The target was the DUF2694 domain-containing protein from Mycobacteriaceae.

Target sequence: MAAQTYIEASRDAALVVEVDPWGAVIRVQLEREVTRSWDAGTLGERIVRLYRLAALRGRCDERERMNEDGADLAPSAAYPSRGEIDEYRRTIDF

Starting minibinder sequence: GTLTIIRKPDGSLVVRNGDEEKTYKPPKDATDSNLEARKDPDTNELELYFYFKSPDGIYIQKVIIDLDSDDDDFKVKVKDLDDN

Predicted structure:
Amino acid sequence: MAAQTYIEASRDAALVVEVDPWGAVIRVQLEREVTRSWDAGTLGERIVRLYRLAALRGRCDERERMNEDGADLAPSAAYPSRGEIDEYRRTIDF
Amino acid sequence: GTLTIIRKPDGSLVVRNGDEEKTYKPPKDATDSNLEARKDPDTNELELYFYFKSPDGIYIQKVIIDLDSDDDDFKVKVKDLDDN
Repeated sequence: MAAQTYIEASRDAALVVEVDPWGAVIRVQLEREVTRSWDAGTLGERIVRLYRLAALRGRCDERERMNEDGADLAPSAAYPSRGEIDEYRRTIDF
Repeated sequence: GTLTIIRKPDGSLVVRNGDEEKTYKPPKDATDSNLEARKDPDTNELELYFYFKSPDGIYIQKVIIDLDSDDDDFKVKVKDLDDN
């Protein structure tokens, strides 16, 4: 069974970040178009924001899996709720 | 052009830049990585830091991307950094 990964992308898919279930970055993909819109500082910030969103999704899935198996884990910084992830996603406006 | 940076399960960093592909191995098997990004203070270059943890310490591979290049393909360099 292939391990699940978590992918986040900019609106035009010119920036894509993929993360494994443990929160490690697997892939960063850039199309040439990003250099027409974003300088290095902006691009770097946006890469990290997509990376963080993808990693948080993985931690949330892990919490849900453990709770389905009988654990009773409340949301926390290490294990965010879906609502917290949705709020973070709404800040991603690129 | 497309630039793709891939971290493989064995810790290898694969950089695909247009039709070219290069593979960079860390000195030891690596687990867990964080990604950090910095702008070079003097140029429009993006620095991506891929952190690798091993029993012997922390290793860093830095990918440097020149965003001012006019070429269709990206201008990219990779350097190994040790964090003692």

All structures and changes in binding described here were predicted by a computational model, not measured.

In round 1, the starting design served as the template, meaning the best design so far. With alanine in place of Gly1, arginine in place of both Leu3 and Lys39, and isoleucine in place of Leu46, binding was predicted to be far poorer. Arg3 kept the backbone hydrogen bond and packing with target Leu30, but brought a charge against that nonpolar side chain, a possible cost. Ile46 no longer reached target Ala40, and binder residues 1, 69 and 71 lost their backbone hydrogen bonds to target Arg32. The template was kept.

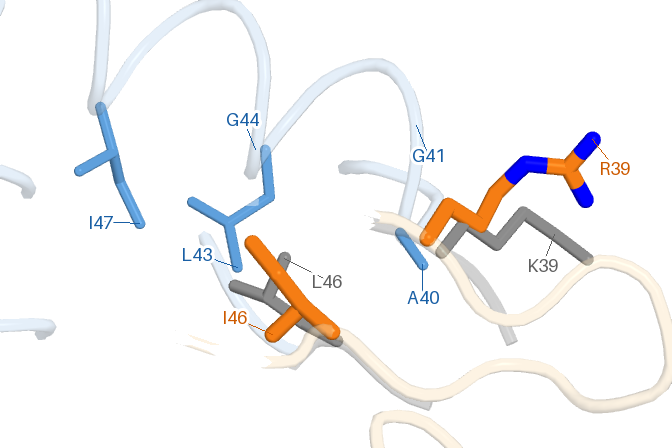
Isoleucine in place of Leu46 and arginine in place of Lys39 near target Ala40, Gly41, Leu43 and Gly44, with old side chains gray, new ones orange and target residues blue. Only one of the repeated predictions is pictured each time, with dashes for its possible hydrogen bonds; the discussion ignores those that don't recur across predictions.

Round 2 introduced arginine in place of Thr2, tryptophan in place of Arg7, isoleucine in place of Asn34 and asparagine in place of Leu46, which together impaired predicted binding. Arg2 formed a salt bridge with target Glu31, and Trp7 spread across target Val25 to Val28. However, Ile34 could not hydrogen-bond to target Tyr51, and Asn46 gave up packing on the helical target residues Leu43 and Gly44. Losing that nonpolar cover may have outweighed the gains.

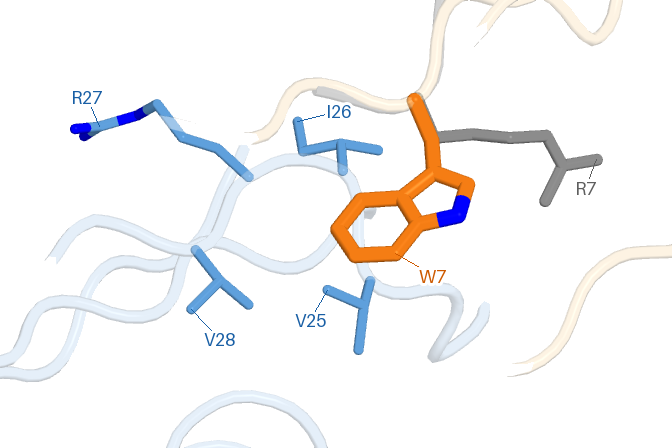
Tryptophan in place of Arg7 beside target Val25, Ile26, Arg27 and Val28.

The round 3 variant carried glutamate in place of Gly1, lysine in place of Thr4, tyrosine in place of Glu45 and isoleucine in place of Leu46. Against the template, it was predicted to bind more weakly. Lys4 packed on target Gln29 instead of Arg27, while Ile46 again missed target Ala40. Isoleucine branches closer to the backbone than leucine and may fit this helix less well, although that mutation was not tested alone.

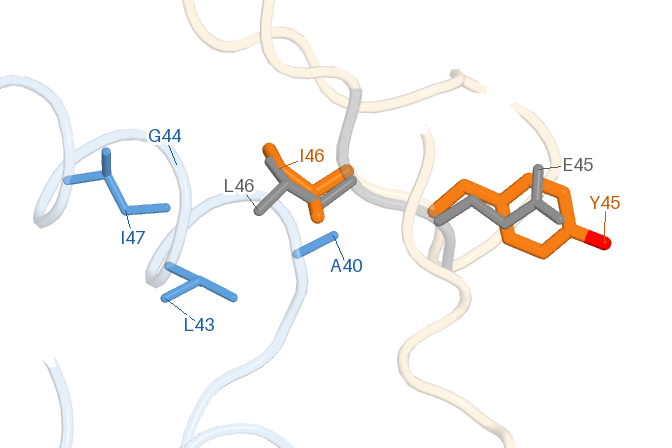
Isoleucine in place of Leu46 and tyrosine in place of Glu45 near target Ala40, Leu43, Gly44 and Ile47.

In round 4, asparagine in place of Asp32, arginine in place of Asn34, leucine in place of Phe74 and glutamine in place of Asp80 seemed to enhance predicted affinity. In a binder loop, Leu74 packed on target Arg32 and Thr35, whereas phenylalanine had lain against Leu30, Glu31 and Arg32. Binder Asp72 gained a backbone hydrogen bond to target Arg32 as Gly1 lost one. Arg34 gave up the hydrogen bond to target Tyr51, and binder positions 32 and 80 had no steady contact before or after. These exchanges did not clearly explain the gain. All four mutations were carried forward in the new template.

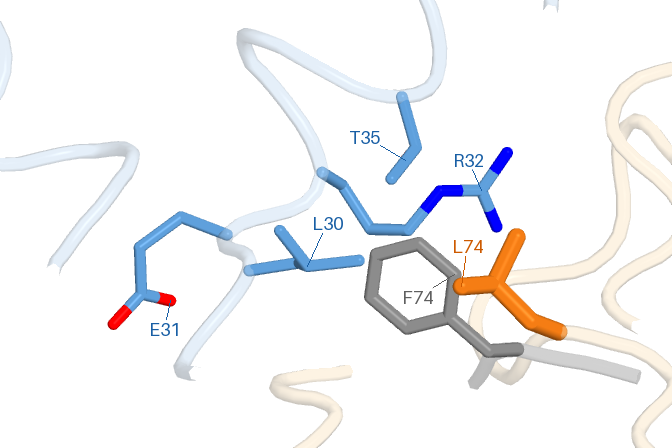
Leucine in place of Phe74 beside target Leu30, Glu31, Arg32 and Thr35.

Round 5 combined arginine in place of Leu3, leucine in place of Asp70, tyrosine in place of Asp71 and valine in place of Leu74. For predicted binding, the set was highly detrimental. Arg3 held its backbone bond to target Leu30 but lost the side-chain packing, and none of the three new loop residues touched the target steadily. Binder Leu46 and Leu48 also lost contacts with the target helix, suggesting a broad loosening.

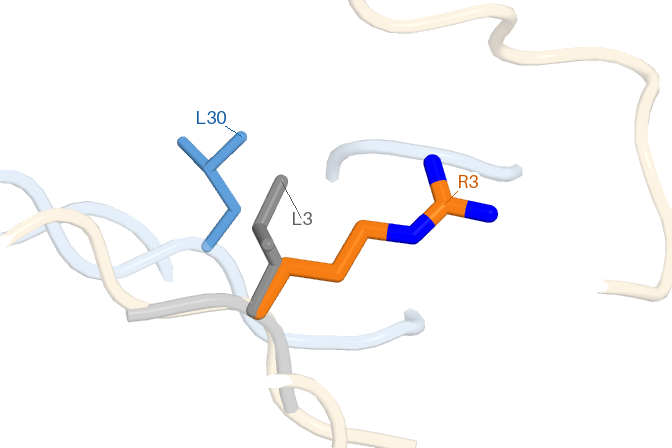
Arginine in place of Leu3 beside target Leu30.

In round 6, glutamate in place of Ile6 and phenylalanine in place of Val63 were thought to leave the binder about as able to bind. Binder position 6 only grazed target Ile26 and Arg27 with either side chain, and position 63 stayed clear of the interface, which probably explained the tolerance. The template stood.

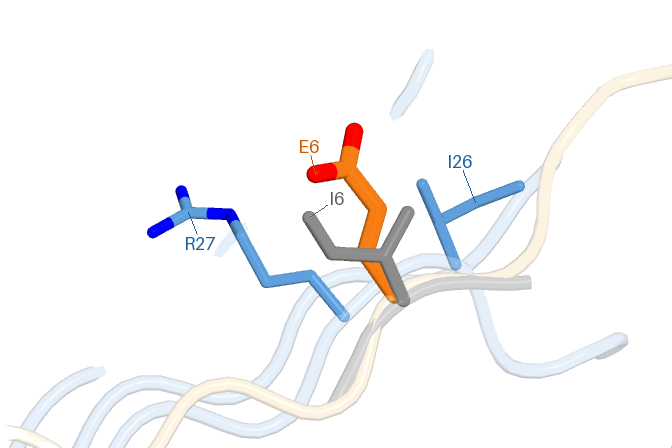
Glutamate in place of Ile6 near target Ile26 and Arg27.

With phenylalanine in place of Leu3 and threonine in place of Leu35 in round 7, binding was likely to be poorer. Phe3 preserved the contacts with target Leu30. Leu35, on the binder's fourth strand, had bridged target Val25 and Tyr51, but the shorter, more polar threonine reached only Val25. Binder Leu46 and Leu48 also lost helix contacts, so either mutation might have disturbed the fit.

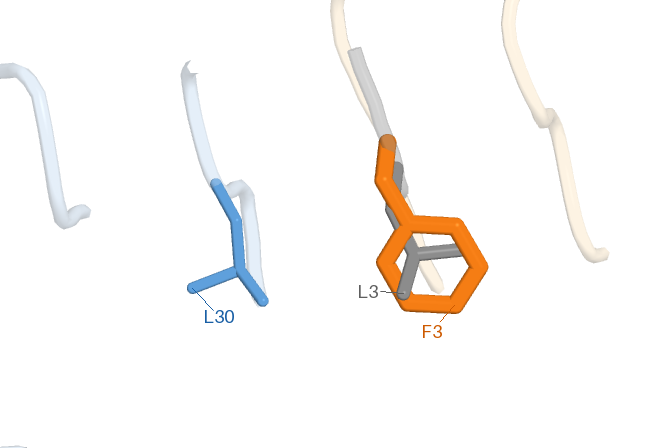
Phenylalanine in place of Leu3 beside target Leu30.

When introduced in round 8, methionine in place of Arg7, tryptophan in place of Leu35, leucine in place of Ala37 and valine in place of Asn44 severely impaired predicted binding. Trp35 retained target Val25 and Tyr51, and Leu37 reached target Ile47 as well as Gly44. Yet binder Leu46, Leu48 and Phe50 all lost packing, as though the added bulk held the surfaces apart. Valine also lacked the amide with which Asn44 had hydrogen-bonded to the backbone of target Ala40.

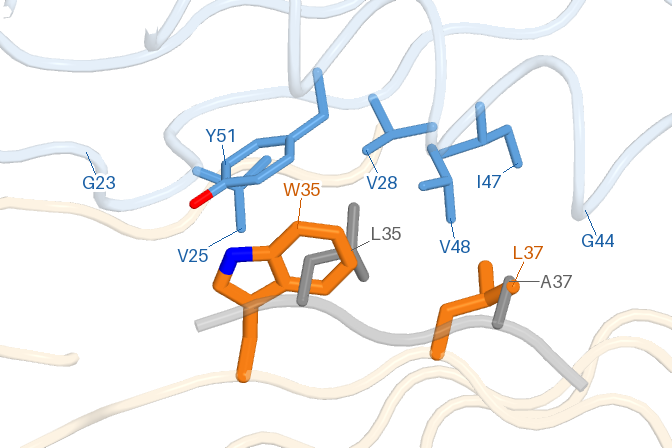
Tryptophan in place of Leu35 and leucine in place of Ala37 near target Val25, Gly44, Ile47 and Tyr51.

The round 9 variant had tyrosine in place of both Arg7 and Leu35, leucine in place of Arg34 and asparagine in place of Leu67. It was predicted to bind far more weakly than the template. Leu34 gained packing on target Val48 and Tyr51, but Tyr35 made no steady contact. Leu67, in a binder loop, had covered target Thr35, Asp39, Ala40 and Leu43, whereas asparagine offered only a hydrogen bond to Thr35, probably poor compensation.

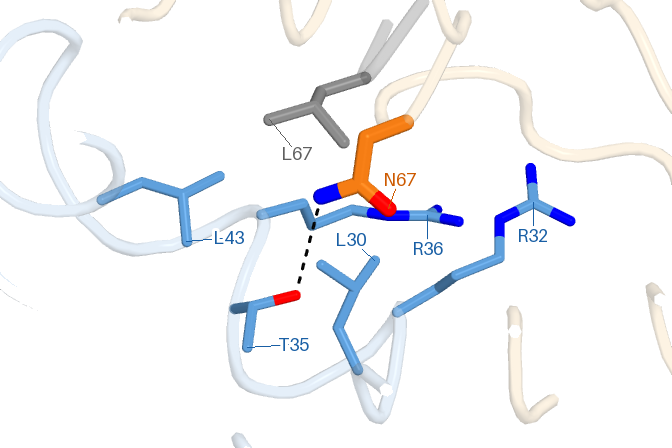
Asparagine in place of Leu67 near target Arg32, Thr35 and Leu43, with the old binder laid onto the new pose.

In round 10, threonine in place of Ser33 and asparagine in place of Leu48 seemed to diminish predicted affinity. Thr33 lost the backbone hydrogen bond that serine had made with target Val25. Asn48 only brushed target Ile47, on which leucine had packed. Either the lost bond or a polar amide beside that hydrophobic side chain could have been responsible.

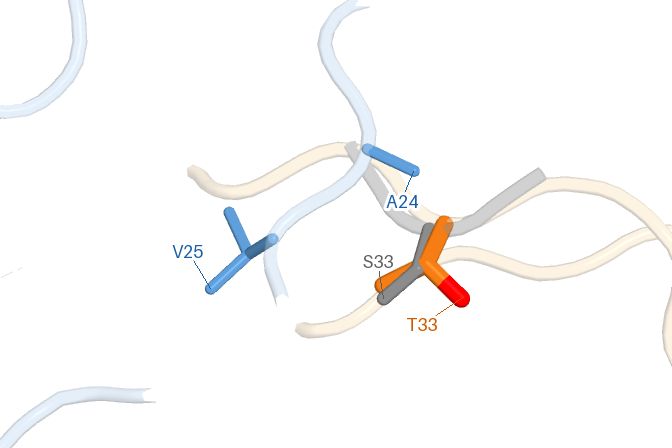
Threonine in place of Ser33 beside target Ala24 and Val25.

Round 11 tried valine in place of Leu3, phenylalanine in place of Arg7, tryptophan in place of Asn44 and tyrosine in place of Glu45. For predicted binding, these were strongly detrimental. Phe7 added packing on target Ile26, but Val3, perhaps too short, no longer packed on target Leu30. Trp44 lost both the contact with target Asp39 and the hydrogen bond to Ala40, suggesting that a small polar residue better suited this end of the helix.

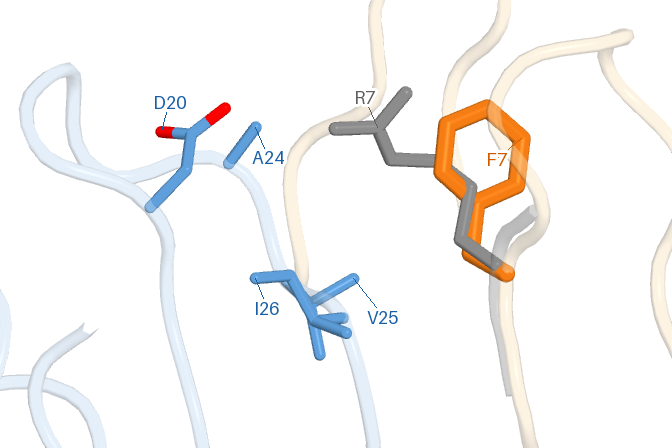
Phenylalanine in place of Arg7 near target Ala24, Val25 and Ile26.

In round 12, valine in place of Ile5, aspartate in place of Ser33, alanine in place of Leu35 and leucine in place of Ile65 were thought to leave the binder much less able to bind. Val5 kept its backbone bond to target Val28, but Asp33 lost the one to target Val25, and Ala35 fell short of target Tyr51. Binder Leu48 and Phe50 also lost their packing, consistent with an underfilled hydrophobic patch.

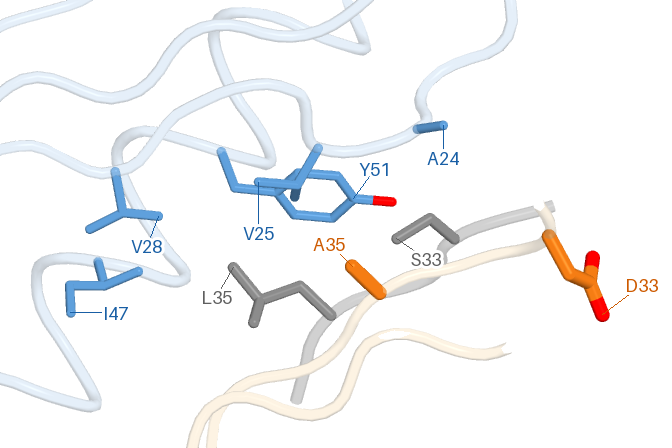
Alanine in place of Leu35 and aspartate in place of Ser33 near target Ala24, Val25 and Tyr51.

With leucine in place of Arg7, serine in place of Lys39, tyrosine in place of Leu74 and glutamate in place of Gln80 in round 13, binding was likely to be comparable. Leu7 kept the backbone bond to target Ile26, and Ser39 still touched target Ala40, though not Gly41. Tyr74 lay against target Leu30, Glu31 and Arg32, as the original phenylalanine had, suggesting room for either a ring or leucine. The template was retained.

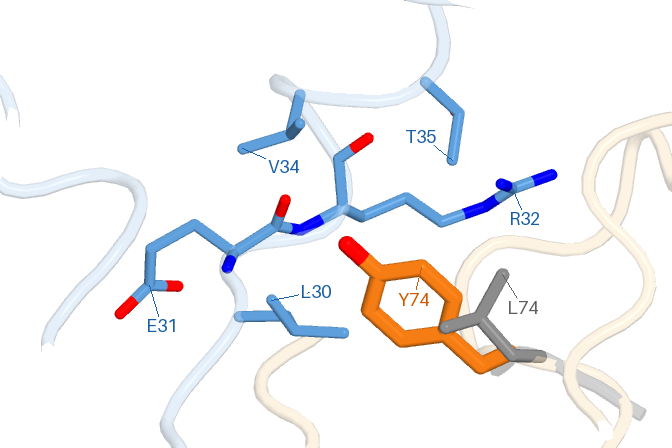
Tyrosine in place of Leu74 beside target Leu30, Glu31, Arg32 and Thr35.

Round 14 introduced tryptophan in place of both Thr4 and Ser33, tyrosine in place of Leu46 and glutamine in place of Ser69, which greatly impaired predicted binding. The variant could not be placed reliably on the target, so its contacts were unknown. Crowding was a plausible cause, since Leu46 had fitted against target Ala40, Leu43 and Gly44, where a rigid ring might find little room.

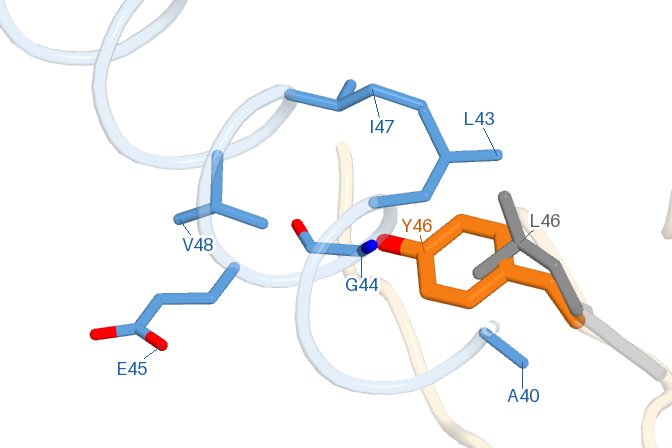
Tyrosine in place of Leu46 near target Ala40, Leu43, Gly44 and Ile47, in an uncertain pose.

The round 15 variant, with leucine in place of Glu45 and methionine in place of Leu46, was predicted to bind more weakly than the template. Binder position 45 remained marginal, while Met46 kept all of leucine's partners and added target Ile47. The contacts did not explain the decline, though methionine's flexibility may have carried a cost.

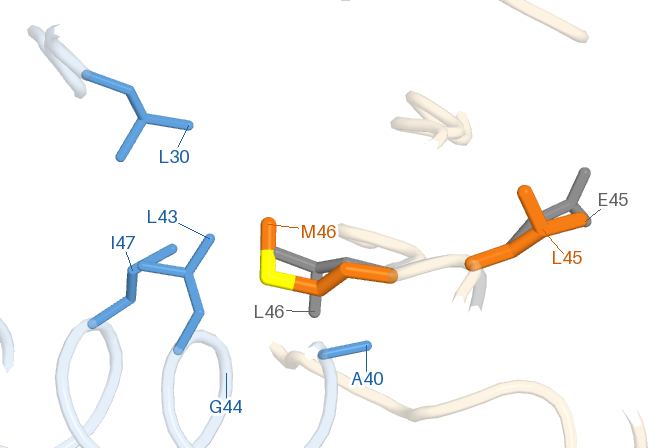
Methionine in place of Leu46 and leucine in place of Glu45 near target Ala40, Leu43, Gly44 and Ile47.

In round 16, valine in place of Leu48 and asparagine in place of Asp71 seemed to leave predicted affinity intact. Asn71 lost a backbone hydrogen bond to target Arg32, which was apparently dispensable. Val48 withdrew from target Ile47, but binder Leu35 took up that contact, perhaps compensating. Neither mutation was adopted.

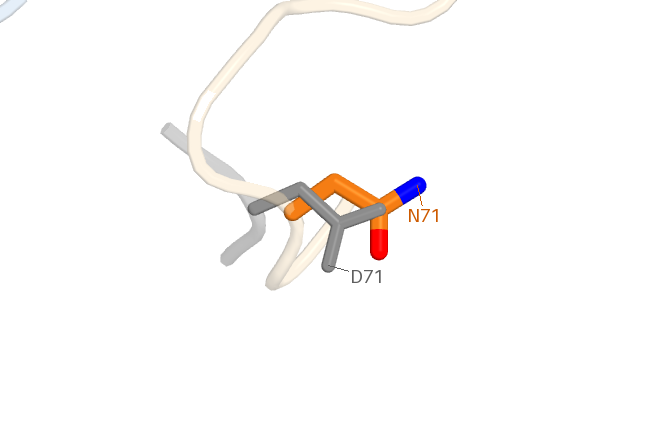
Asparagine in place of Asp71, with no target residue close enough to be drawn.

For predicted binding, leucine in place of Arg7 and aspartate in place of Pro41 were neutral in round 17. Leu7 kept the backbone bond to target Ile26 and added packing on Val25 and Ile26, while binder position 41 stayed out of contact. As in round 13, arginine appeared unnecessary for this main-chain pairing. The template was unchanged.

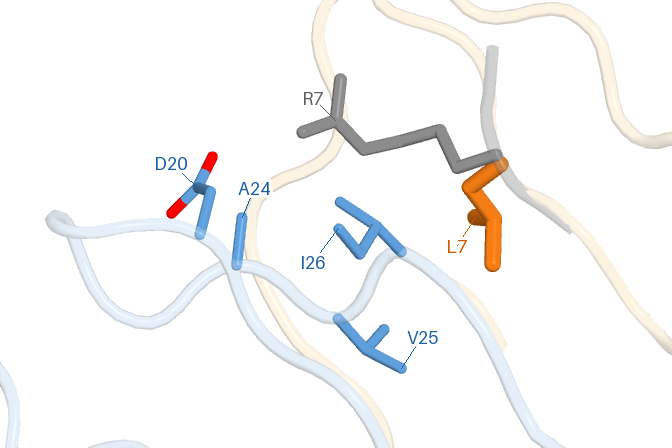
Leucine in place of Arg7 near target Ala24, Val25 and Ile26.

In round 18, leucine in place of Ile5 and isoleucine in place of Tyr49 were thought to leave the binder better able to bind. On the binder's first strand, Leu5 kept the backbone bond to target Val28 and now packed on it too, perhaps because its more distant branch point reached that nonpolar side chain. Binder Leu74 lost its packing on target Arg32. Position 49 made no steady contact before or after, but an indirect contribution could not be excluded. Both mutations were carried forward.

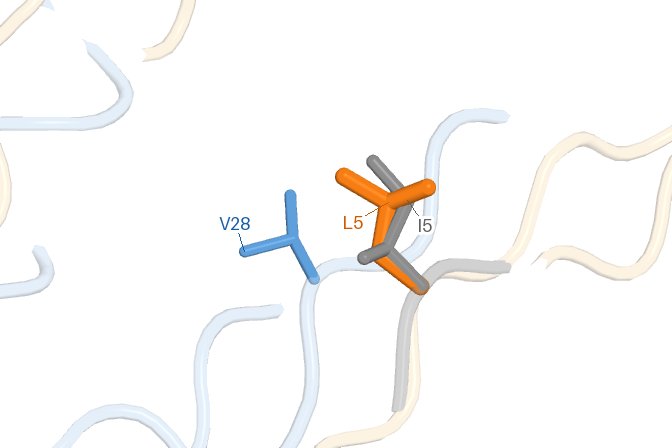
Leucine in place of Ile5 beside target Val28.

This variant was the best overall, with a confidently modelled interface and better predicted binding than the starting design. It combined Asn32, Arg34, Leu74 and Gln80 from round 4 with Leu5 and Ile49 from round 18.

Final sequence: GTLTLIRKPDGSLVVRNGDEEKTYKPPKDATNSRLEARKDPDTNELELIFYFKSPDGIYIQKVIIDLDSDDDDLKVKVKQLDDN

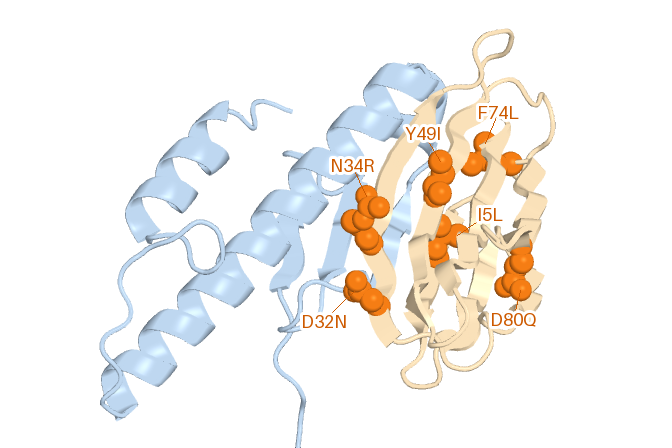
The final complex, with the target pale blue, the binder pale orange and side chains that differ from the start shown as orange spheres.

The predictions favored a binder whose first strand paired, through the backbones of residues 3, 5 and 7, with target Leu30, Val28 and Ile26. Leucine suited positions 3 and 5, where it also packed on its partner, while position 7 accepted arginine or leucine. Against the target's helices and Val25, they favored medium-sized nonpolar side chains: binder Leu35 on Val25 and Tyr51, Leu46 on Ala40, Leu43 and Gly44, and Leu67 on Thr35, Ala40 and Leu43. Around these, the preferred binder residues were a small alanine at 37, leucine or valine at 48, serine at 33, and asparagine at 44 for its hydrogen bond to the backbone of target Ala40.

Because mutations always came in groups, these preferences remained inferences. Still, every variant that replaced binder Leu3, Ser33, Leu35, Asn44 or Leu46 was predicted to bind worse. The predictions thus argued against putting charges, polar groups or bulky rings at the central leucines, against shortening them, and against chasing extra contacts at the expense of the existing fit.